# Substitutions in a nanobody designed against ferritin

The target is ferritin from an unclassified Candidatus Margulisiibacteriota bacterium.

Target sequence: MDNSTLISILNSLIQLDFDADEGYHQAMKQTKDKVIHGQLGTFCADHERHIANLTVLVRSYGGIPVEPVQDINGIFIEGYTRLRRSTGTEGLLQAVESNEKITNREYKAAADMDLPLNVKSVIEINFADEKRHLGYLNSALAKRIWEQGRRAA

Starting nanobody, numbered sequentially along the chain: QVQLVESGGGLVQAGGSLRLSCAASGFTLSRLLVGWYRQAPGKEREFVAAINVRFGATYYADSVKGRFTISRDNAKNTVYLQMNSLKPEDTAVYYCAVSNSLLSIAEEDFQYWGQGTQVTVSS

Predicted complex (target, then binder):
């Protein structure tokens, strides 16, 4: 794989992580449940760390890291539409779950490529975070944790 | 309304060249993964080449590497497939397609397809 192709893959992931991060920030603005709000905040921190470690890789291969711009009409269009229309915790979680399914798909595609070992290692670390994000959202929706927490108090 | 229009197909002798074009209307290719697939009579459709139009990554099937070149012209909202050193085995209908993934070249991830253009390579 030549360096220009590798840089293109890395910049695509930077843009992906930026759009996922923006989706979580928007959900957090509307989230009233403090536990869920806190958890989504840790996912934002993960995405920002992914952008940082991917940026280092782009520069190490002589590339220019993309300056990402939010793309609400790109591959996350369904999730962003749900965020704009959501009026409750379930809707917000469904929206970010939709985005995380896309994020997981794209990271899996990257991880399956024939990449230099140092790059593959970073991508697999980032992908593990994205799997954990999707797992949390799946579980939170299935268990309806925003209802159980309020009832338990 | 999304439309993809292929052009540049035709009849060519073995060893010759053709350039296919894929022009888009109703949307902008510059943020998309655009691919070429081909289907010969009685065979399954197969991947030929793809380009991440925004970032420039290119992908080729092993059977066309070194002979085919995919490129873009963002000002014309068009993707090209330059086909050199054509063989009779390259005879097929060539389809342009747009993926809803930025990285995956899997056929199931291509959502919008053109009508196809015939390429015939005579021996």
């Amino acid at each position: 794989m030549d360096n220009s192709t590798l840089i293109s893959i890395l910049n695509s992931l930077i843009q992906l992580d930026f759009d996922a991060d923006e989706g979580y920030h928007q959900a957090m603005k509307q989230t009233k449940d403090k536990v869920i709000h806190g958890q989504l905040g840790t996912f934002c921190a993960d995405h920002e760390r992914h952008i940082a470690n991917l940026t280092v890789l782009v520069r190490s291969y002589g590339g220019i890291p993309v300056e990402p711009v939010q793309d609400i009409n790109g591959i996350f269009i369904e999730g962003y539409t749900r965020l704009r229309r959501s009026t409750g915790t379930e809707g917000l979680l469904q929206a970010v779950e939709s985005n995380e399914k896309i994020t997981n798909r794209e990271y899996k595609a990257a991880a399956d490529m024939d990449l230099p070992l140092n790059v593959k290692s970073v991508i697999e670390i980032n992908f593990a975070d994205e799997k954990r994000h999707l797992g949390y959202l799946n579980s939170a929706l299935a268990k309806r944790i925003w209802e159980q927490g309020r009832r338990a108090a | 309304q999304v439309q993809l229009v292929e052009s540049g197909g035709g009849l060519v002798q073995a060893g010759g060249s053709l350039r296919l074009s894929c022009a888009a209307s109703g949307f902008t290719l510059s943020r998309l993964l655009v691919g070429w697939y081909r289907q010969a009579p009685g065979k399954e459709r197969e991947f030929v080449a793809a380009i991440n139009v925004r970032f420039g990554a290119t992908y080729y099937a092993d059977s066309v590497k070194g002979r085919f070149t995919i490129s873009r012209d963002n000002a014309k909202n068009t993707v090209y497939l330059q086909m050199n050193s054509l063989k009779p085995e390259d005879t097929a209908v060539y389809y342009c397609a747009v993926s809803n993934s930025l990285l995956s070249i899997a056929e199931e991830d291509f959502q919008y397809w053109g009508q196809g253009t015939q390429v015939t390579v005579s021996s």

Every structure and binding outcome here is a computed prediction, with no affinity measurement behind it.

## Leu102 to Arg

I'm tempted to drop Leu102 to Arg, in the nanobody's CDR3, from the panel. Would that mean missing a better binder?

No, predicted binding falls far below that of the starting design, which remains the reference, or best design so far. Leu102 rests against the target's Ile75 and hydrogen-bonds through its backbone to the target's Glu106. With Arg, no reliable pose emerges, perhaps because a charged group is poorly suited to the spot beside Ile75.

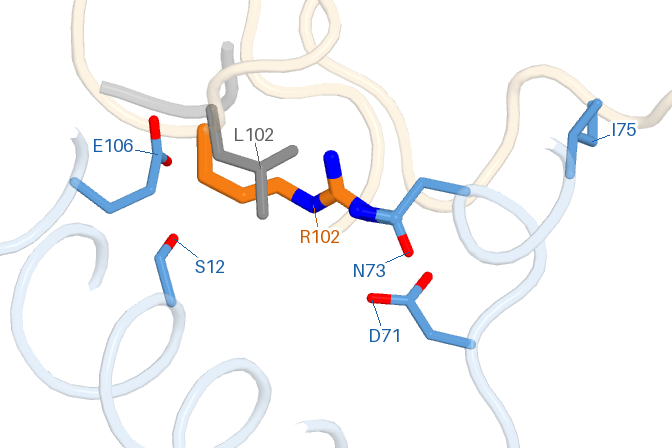
Leu102 to Arg, with the old side chain gray, the new one orange, and target residues including Ile75 and Glu106 blue. Here and below, any dashes link polar atoms that lie close in one sampled model; the discussion ignores those that don't recur across predictions.

## Ser101 to Leu

In which direction does Ser101 to Leu, in CDR3, push predicted binding?

Sharply upward, and this design becomes the reference. Ser101 hydrogen-bonds to the target's Glu106, whereas Leu packs against both Glu106 and Ile75. Nearby, the binder's Asn100 trades a hydrogen bond with target Arg105 for one with the backbone of target Gly74, and its Leu102 gains contact with target Ser12 and Gln15. Covering nonpolar surface seems to outweigh the lost polar contacts, which include the salt bridge from the binder's Arg31 to the target's Asp71.

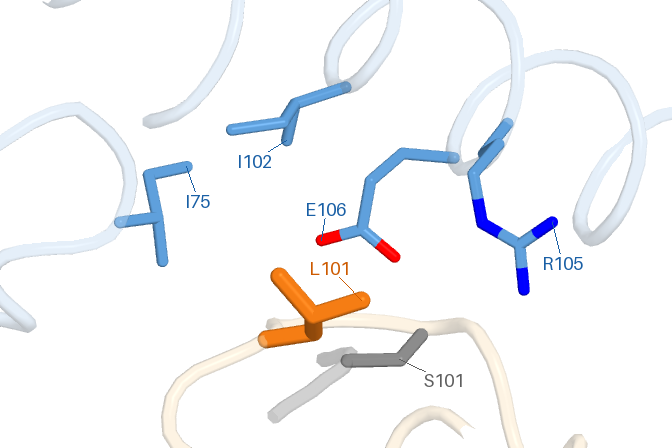
Ser101 to Leu, with target Ile75, Ile102, Arg105 and Glu106.

## Leu29 to Ile, Ala57 to Phe, Leu102 to Tyr and Gln111 to Glu

I'm deciding whether to order the design with Leu29 to Ile, Ala57 to Phe, Leu102 to Tyr and Gln111 to Glu. Is it expected to bind better or worse than the reference?

Better, by prediction, and all four substitutions carry forward. In CDR2, Ala57 only grazes the target's Thr5 and Ser8, while the larger Phe lies against Ser8 and Ile9. Tyr102 keeps Leu's packing on target Gln15, Leu16 and Ile75, gives up Ser12, and adds a hydrogen bond to Asp19. Binder positions 29 and 111 make no lasting target contact before or after. The two aromatics are plausible contributors, but neither can be credited alone.

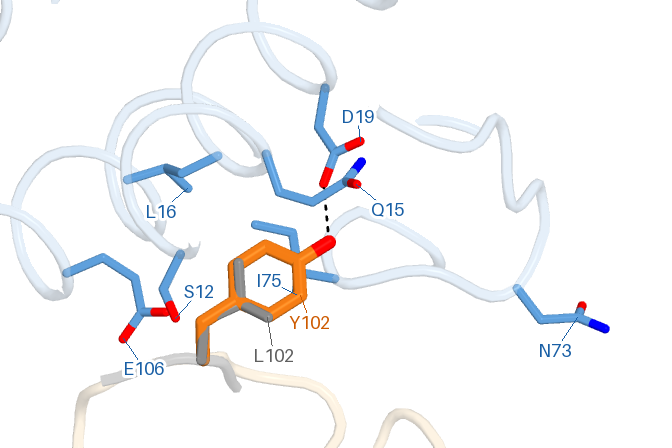
Leu102 to Tyr, with target residues including Gln15, Leu16, Asp19 and Ile75.

## Phe55 to Leu

Would leaving out Phe55 to Leu, in CDR2, mean missing a better binder?

No, modelled binding declines steeply. Phe55 spreads across the target's Ser8, Asn11, Ser12 and Val66, and its backbone hydrogen-bonds to Ser8. Leu merely brushes Ser8 and Ser12, and the binder's neighboring Arg54 loses its hydrogen bond to target Gln15. Leu is hydrophobic too, but apparently lacks the shape to cover this patch.

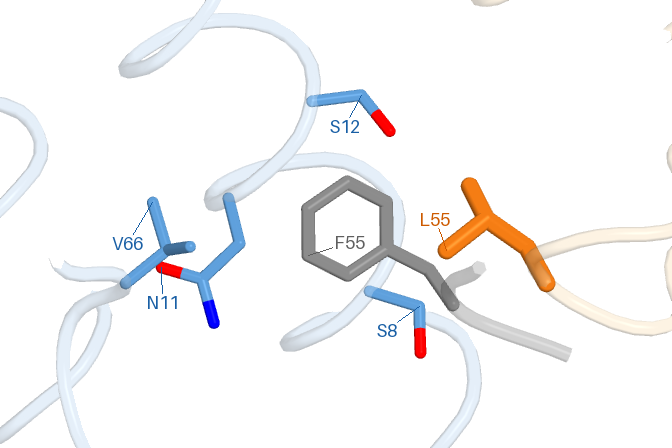
Phe55 to Leu, with target Ser8, Asn11, Ser12 and Val66.

## Tyr102 to Glu

Which way does Tyr102 to Glu move predicted binding?

Far downward. Glu keeps the backbone hydrogen bond to target Glu106 and finds a hydrogen bond to Ser12, but loses the packing on Gln15, Leu16 and Ile75 and the bond to Asp19. A carboxylate is probably a poor match for nonpolar surface flanked by the target's acidic Asp19 and Glu106. Since Arg also fares badly here, an uncharged side chain looks preferable.

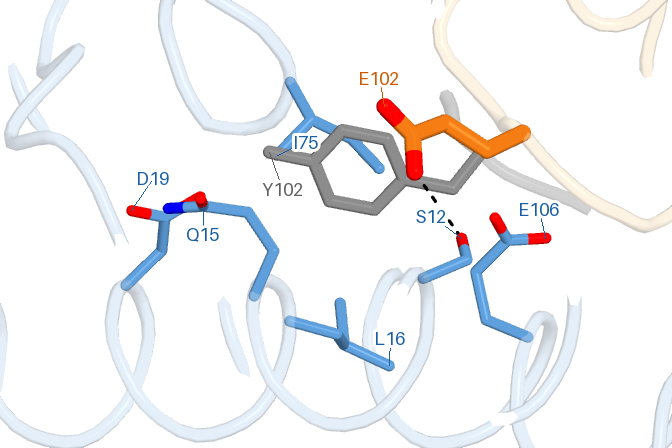
Tyr102 to Glu, with target residues including Ser12, Leu16, Asp19 and Glu106.

## Asp109 to Ser

Suppose I order Asp109 to Ser, in CDR3. Should I expect better or worse binding than the reference?

Neither; the prediction is about the same, and the reference keeps Asp. Ser gives up the salt bridge to the target's Arg105, while the binder's Ser104 comes to rest against that arginine. The bridge may be worth little, as is common for charge pairs that compete with water, or the new contact may compensate.

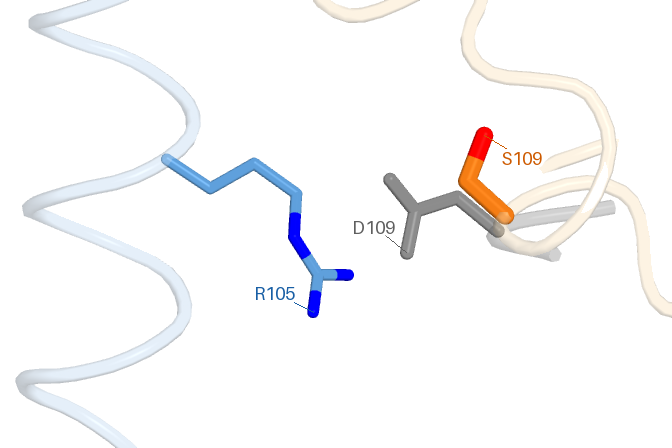
Asp109 to Ser, with target Arg105.

## Arg54 to Thr

I'm inclined to cut Arg54 to Thr, in CDR2. Would I be losing a better binder?

No, predicted binding is much weaker. Arg54 hydrogen-bonds to the target's Gln15, while Thr, presumably too short to reach, makes no stable contact. The binder's Arg31 also slips off target Val69. These modest losses may not fully explain so large a drop.

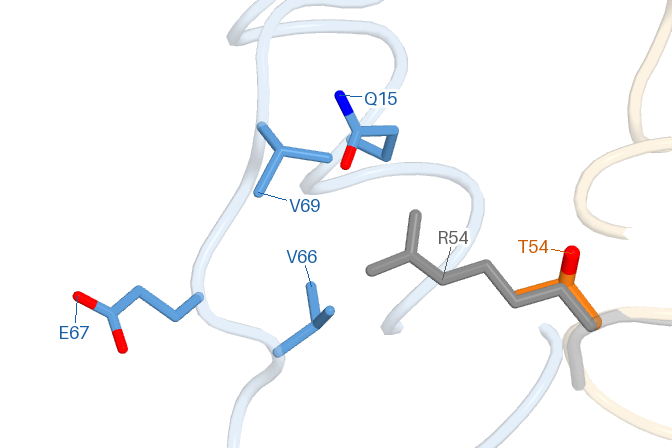
Arg54 to Thr, with target Gln15, Val66, Glu67 and Val69.

## Phe55 to Tyr, Tyr59 to Thr, Asn100 to Ser and Asp109 to Gly

In which direction do Phe55 to Tyr, Tyr59 to Thr, Asn100 to Ser and Asp109 to Gly together push predicted binding?

Steeply downward. Tyr55 retains most of Phe's contacts but loses target Val66. Thr59, in CDR2, no longer touches target Met113, Ser100 loses the hydrogen bond to target Gly74, and Gly109 cannot form the salt bridge to target Arg105. The interface thins in several places, so no single substitution can be blamed.

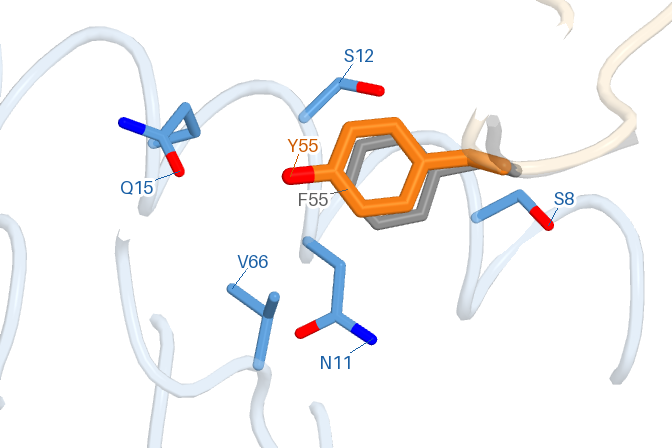
Phe55 to Tyr, with target Ser8, Asn11, Ser12, Gln15 and Val66.

## Asn100 to Arg

I'm weighing an order for Asn100 to Arg, in CDR3. Is it expected to bind better or worse than the reference?

Better; predicted binding improves, and this is the new reference. Asn100 packs on the target's Gly74 and hydrogen-bonds to its backbone. Arg keeps that packing, bonds instead to the backbone of target Asn73, and extends to Ile77. Its length likely helps, offering a hydrocarbon stem for packing and a polar tip for the target loop's backbone.

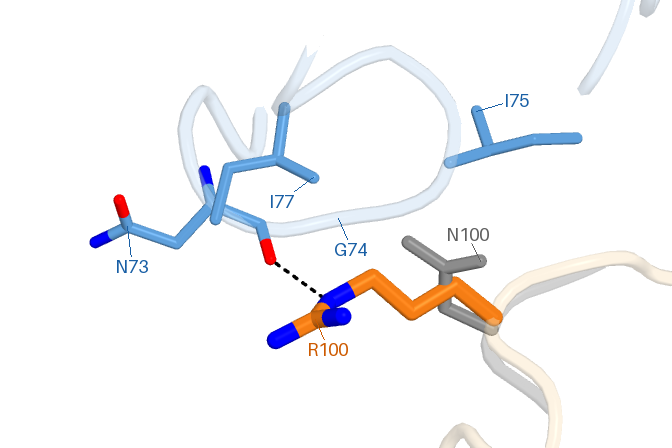
Asn100 to Arg, with target Asn73, Gly74, Ile75 and Ile77.

## Leu101 to Val

If I drop Leu101 to Val from the panel, do I miss a better binder?

No, computed binding falls a long way. Leu101 now touches the target's Ile75, Ile102 and Glu106, and Val keeps only Glu106. The binder's Arg100 also leaves target Asn73, Gly74 and Ile77 for a salt bridge with Glu78. Being nonpolar is apparently not enough: the side chain seems to need Leu's reach to meet the isoleucines.

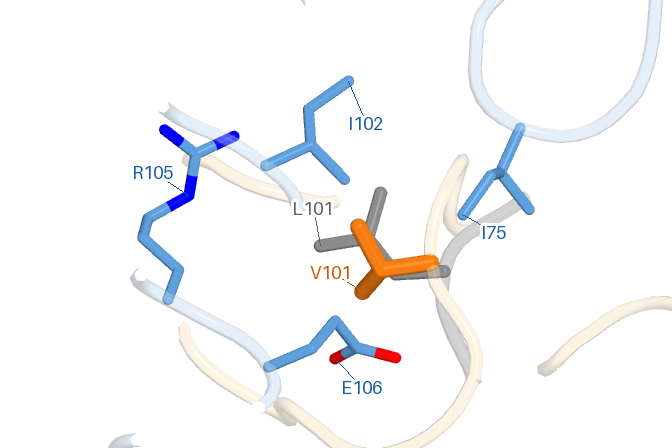
Leu101 to Val, with target Ile75, Ile102, Arg105 and Glu106.

## Asp109 to Ser, alongside Arg100

Where does Asp109 to Ser push predicted binding now that the reference carries Arg100?

Nowhere much, and Asp stays. Once more the salt bridge to target Arg105 disappears and the binder's Ser104 settles against that residue. The binder's Leu101 also loses touch with target Ile102, at no evident cost. A similar result in both backgrounds suggests that the bridge is dispensable.

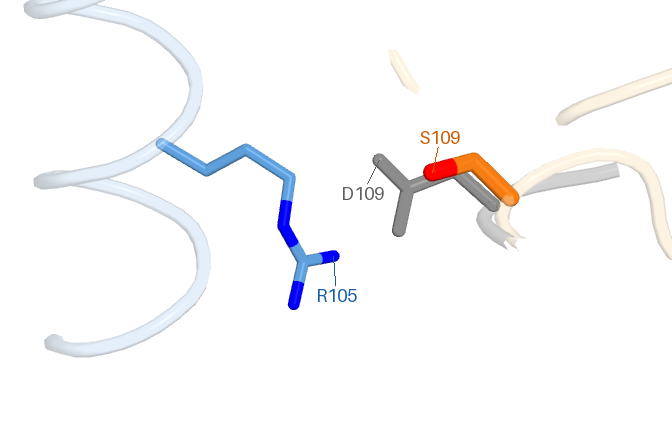
Asp109 to Ser, with target Arg105.

## Phe55 to Thr, Leu101 to Lys, Tyr102 to Leu and Leu103 to Asn

I could order Phe55 to Thr, Leu101 to Lys, Tyr102 to Leu and Leu103 to Asn as one design. Would it bind better or worse than the reference?

Far worse, by prediction, and the model cannot place it with confidence. In the reference, Leu103 of CDR3 packs against the target's Ser12, Leu13 and Glu106. This design puts polar or charged groups there and at binder positions 55 and 101, and removes the Tyr102 hydroxyl. Lost nonpolar packing is a likely cause, though the individual effects cannot be separated.

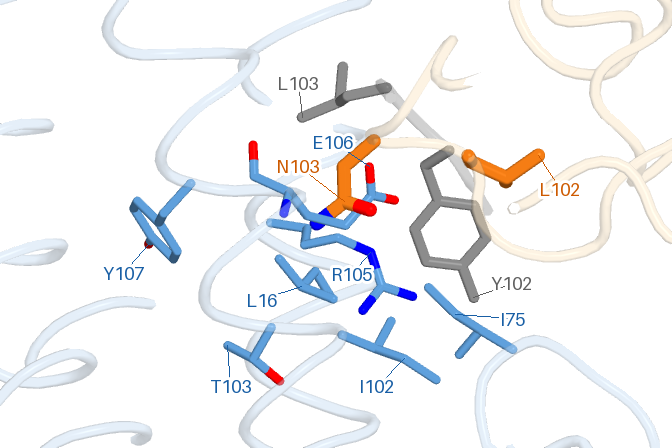
Leu103 to Asn and Tyr102 to Leu, laid onto the reference's pose, with target residues including Leu16, Ile75 and Glu106.

## Phe57 to Leu, Leu101 to Ile, Tyr102 to Asp and Leu103 to Ile

I'm tempted to skip the design with Phe57 to Leu, Leu101 to Ile, Tyr102 to Asp and Leu103 to Ile. Would I be passing over a better binder?

No, expected binding drops heavily, and no dependable pose is found. Asp102 brings a negative charge to the site where Glu fares poorly, making it a suspect. However, Ile branches closer to the backbone than Leu and may fit differently at binder positions 101 and 103, and Leu57 lacks the ring that meets target Ser8 and Ile9.

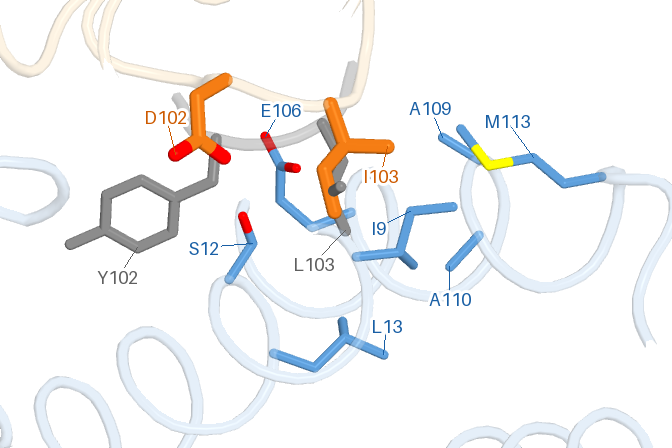
Leu103 to Ile and Tyr102 to Asp, with target residues including Ile9, Leu13, Glu106 and Met113.

## Ser104 to Lys

In which direction does Ser104 to Lys, in CDR3, move predicted binding?

Strongly downward. Ser104 hydrogen-bonds to the target's Glu106 through its backbone, which Lys could in principle do as well, yet this design has no convincing pose. The contacts do not reveal why. A long, positive side chain might crowd the loop or be repelled by the target's Arg105.

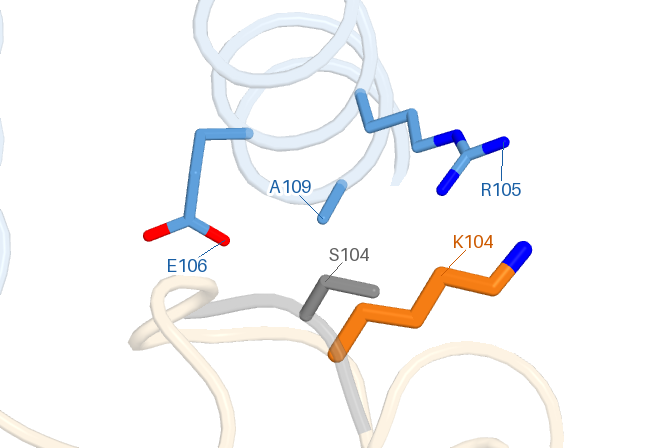
Ser104 to Lys, with target Arg105, Glu106 and Ala109.

## Arg54 to Gln, Phe57 to Leu, Leu101 to Ser and Tyr102 to Leu

I'm considering an order for Arg54 to Gln, Phe57 to Leu, Leu101 to Ser and Tyr102 to Leu together. Is this design expected to bind better or worse than the reference?

Much worse, according to the model. Gln54 preserves the hydrogen bond to target Gln15, and Leu57 shifts from target Ile9 toward Thr5. Ser101 bonds to target Glu106 but abandons Ile75 and Ile102, while Leu102 loses target Gln15, Leu16 and Asp19. Undoing the earlier gain at position 101 probably contributes, though the other substitutions may too.

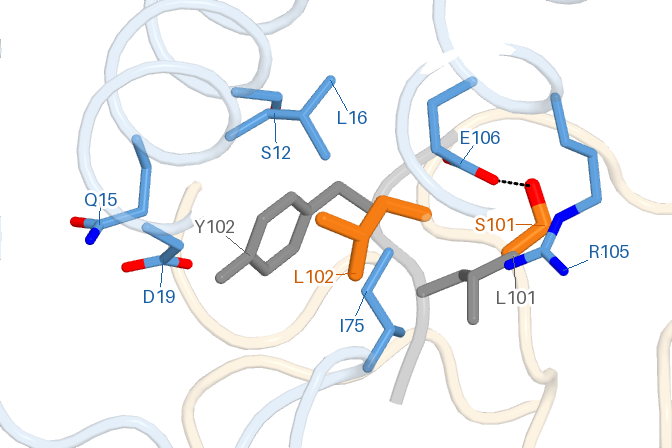
Tyr102 to Leu and Leu101 to Ser, with target residues including Leu16, Asp19, Ile75 and Glu106.

## Arg31 to Phe, Arg54 to Leu, Leu101 to Lys and Leu103 to Tyr

Would dropping the design with Arg31 to Phe, Arg54 to Leu, Leu101 to Lys and Leu103 to Tyr cost me a better binder?

No, predicted binding is far poorer, with no trustworthy pose. In the reference, Arg31 of CDR1 again pairs with target Asp71, and Arg54 bonds to target Gln15; Phe and Leu side chains can do neither. Lys101 would put a charge near the target's isoleucines, and Tyr103 may be too bulky. Any of these could contribute.

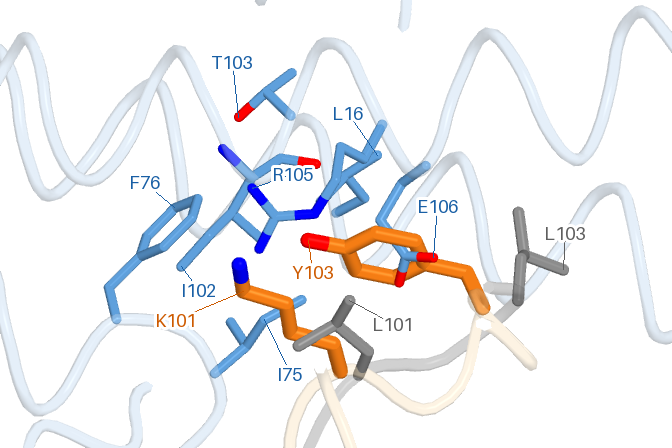
Leu103 to Tyr and Leu101 to Lys, laid onto the reference's pose, with target residues including Ile75, Ile102 and Glu106.

## The resulting design

The best design carries Leu29 to Ile, Ala57 to Phe, Asn100 to Arg, Ser101 to Leu, Leu102 to Tyr and Gln111 to Glu. It is predicted to bind far better than the starting nanobody, with a confidently modelled interface.

Final sequence: QVQLVESGGGLVQAGGSLRLSCAASGFTISRLLVGWYRQAPGKEREFVAAINVRFGFTYYADSVKGRFTISRDNAKNTVYLQMNSLKPEDTAVYYCAVSRLYLSIAEEDFEYWGQGTQVTVSS

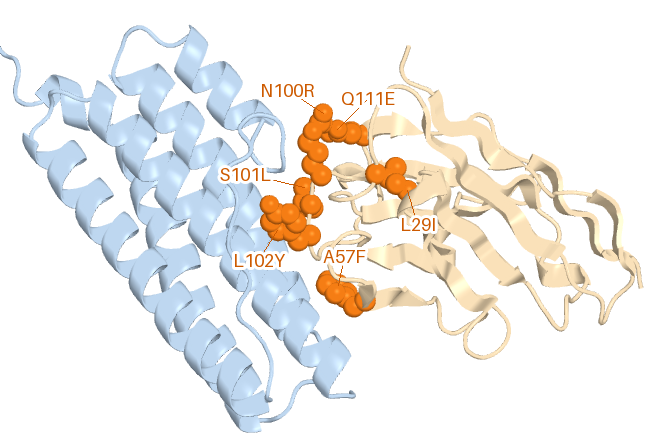
The whole final complex, with the target pale blue, the binder pale orange, and side chains that differ from the start as orange spheres.

## What this target wants from a binder

The predictions favor an interface carried by CDR3 and CDR2. In CDR3, they favor Leu at 101 to reach the target's Ile75 and Ile102, and a bulky, uncharged residue at 102, where Tyr covers target Leu16 and bonds to Asp19. A long Arg at 100 suits the target loop from Asn73 to Ile77. The backbone of binder residues 102 to 104 grips target Glu106, with Leu103 resting on target Leu13, although position 103 is never varied alone.

In CDR2, they favor Phe at 55 over the target's Ser8, Asn11, Ser12 and Val66, and a long hydrogen-bond donor such as Arg at 54 for target Gln15. Phe57 adds packing on target Ile9, but its own contribution is not isolated.

The predictions argue against either charge at binder position 102, short side chains at 101, Leu at 55, Thr at 54 and Lys at 104. Position 109 tolerates Ser despite losing its salt bridge, suggesting that well-fitted packing matters more here than that charge pair.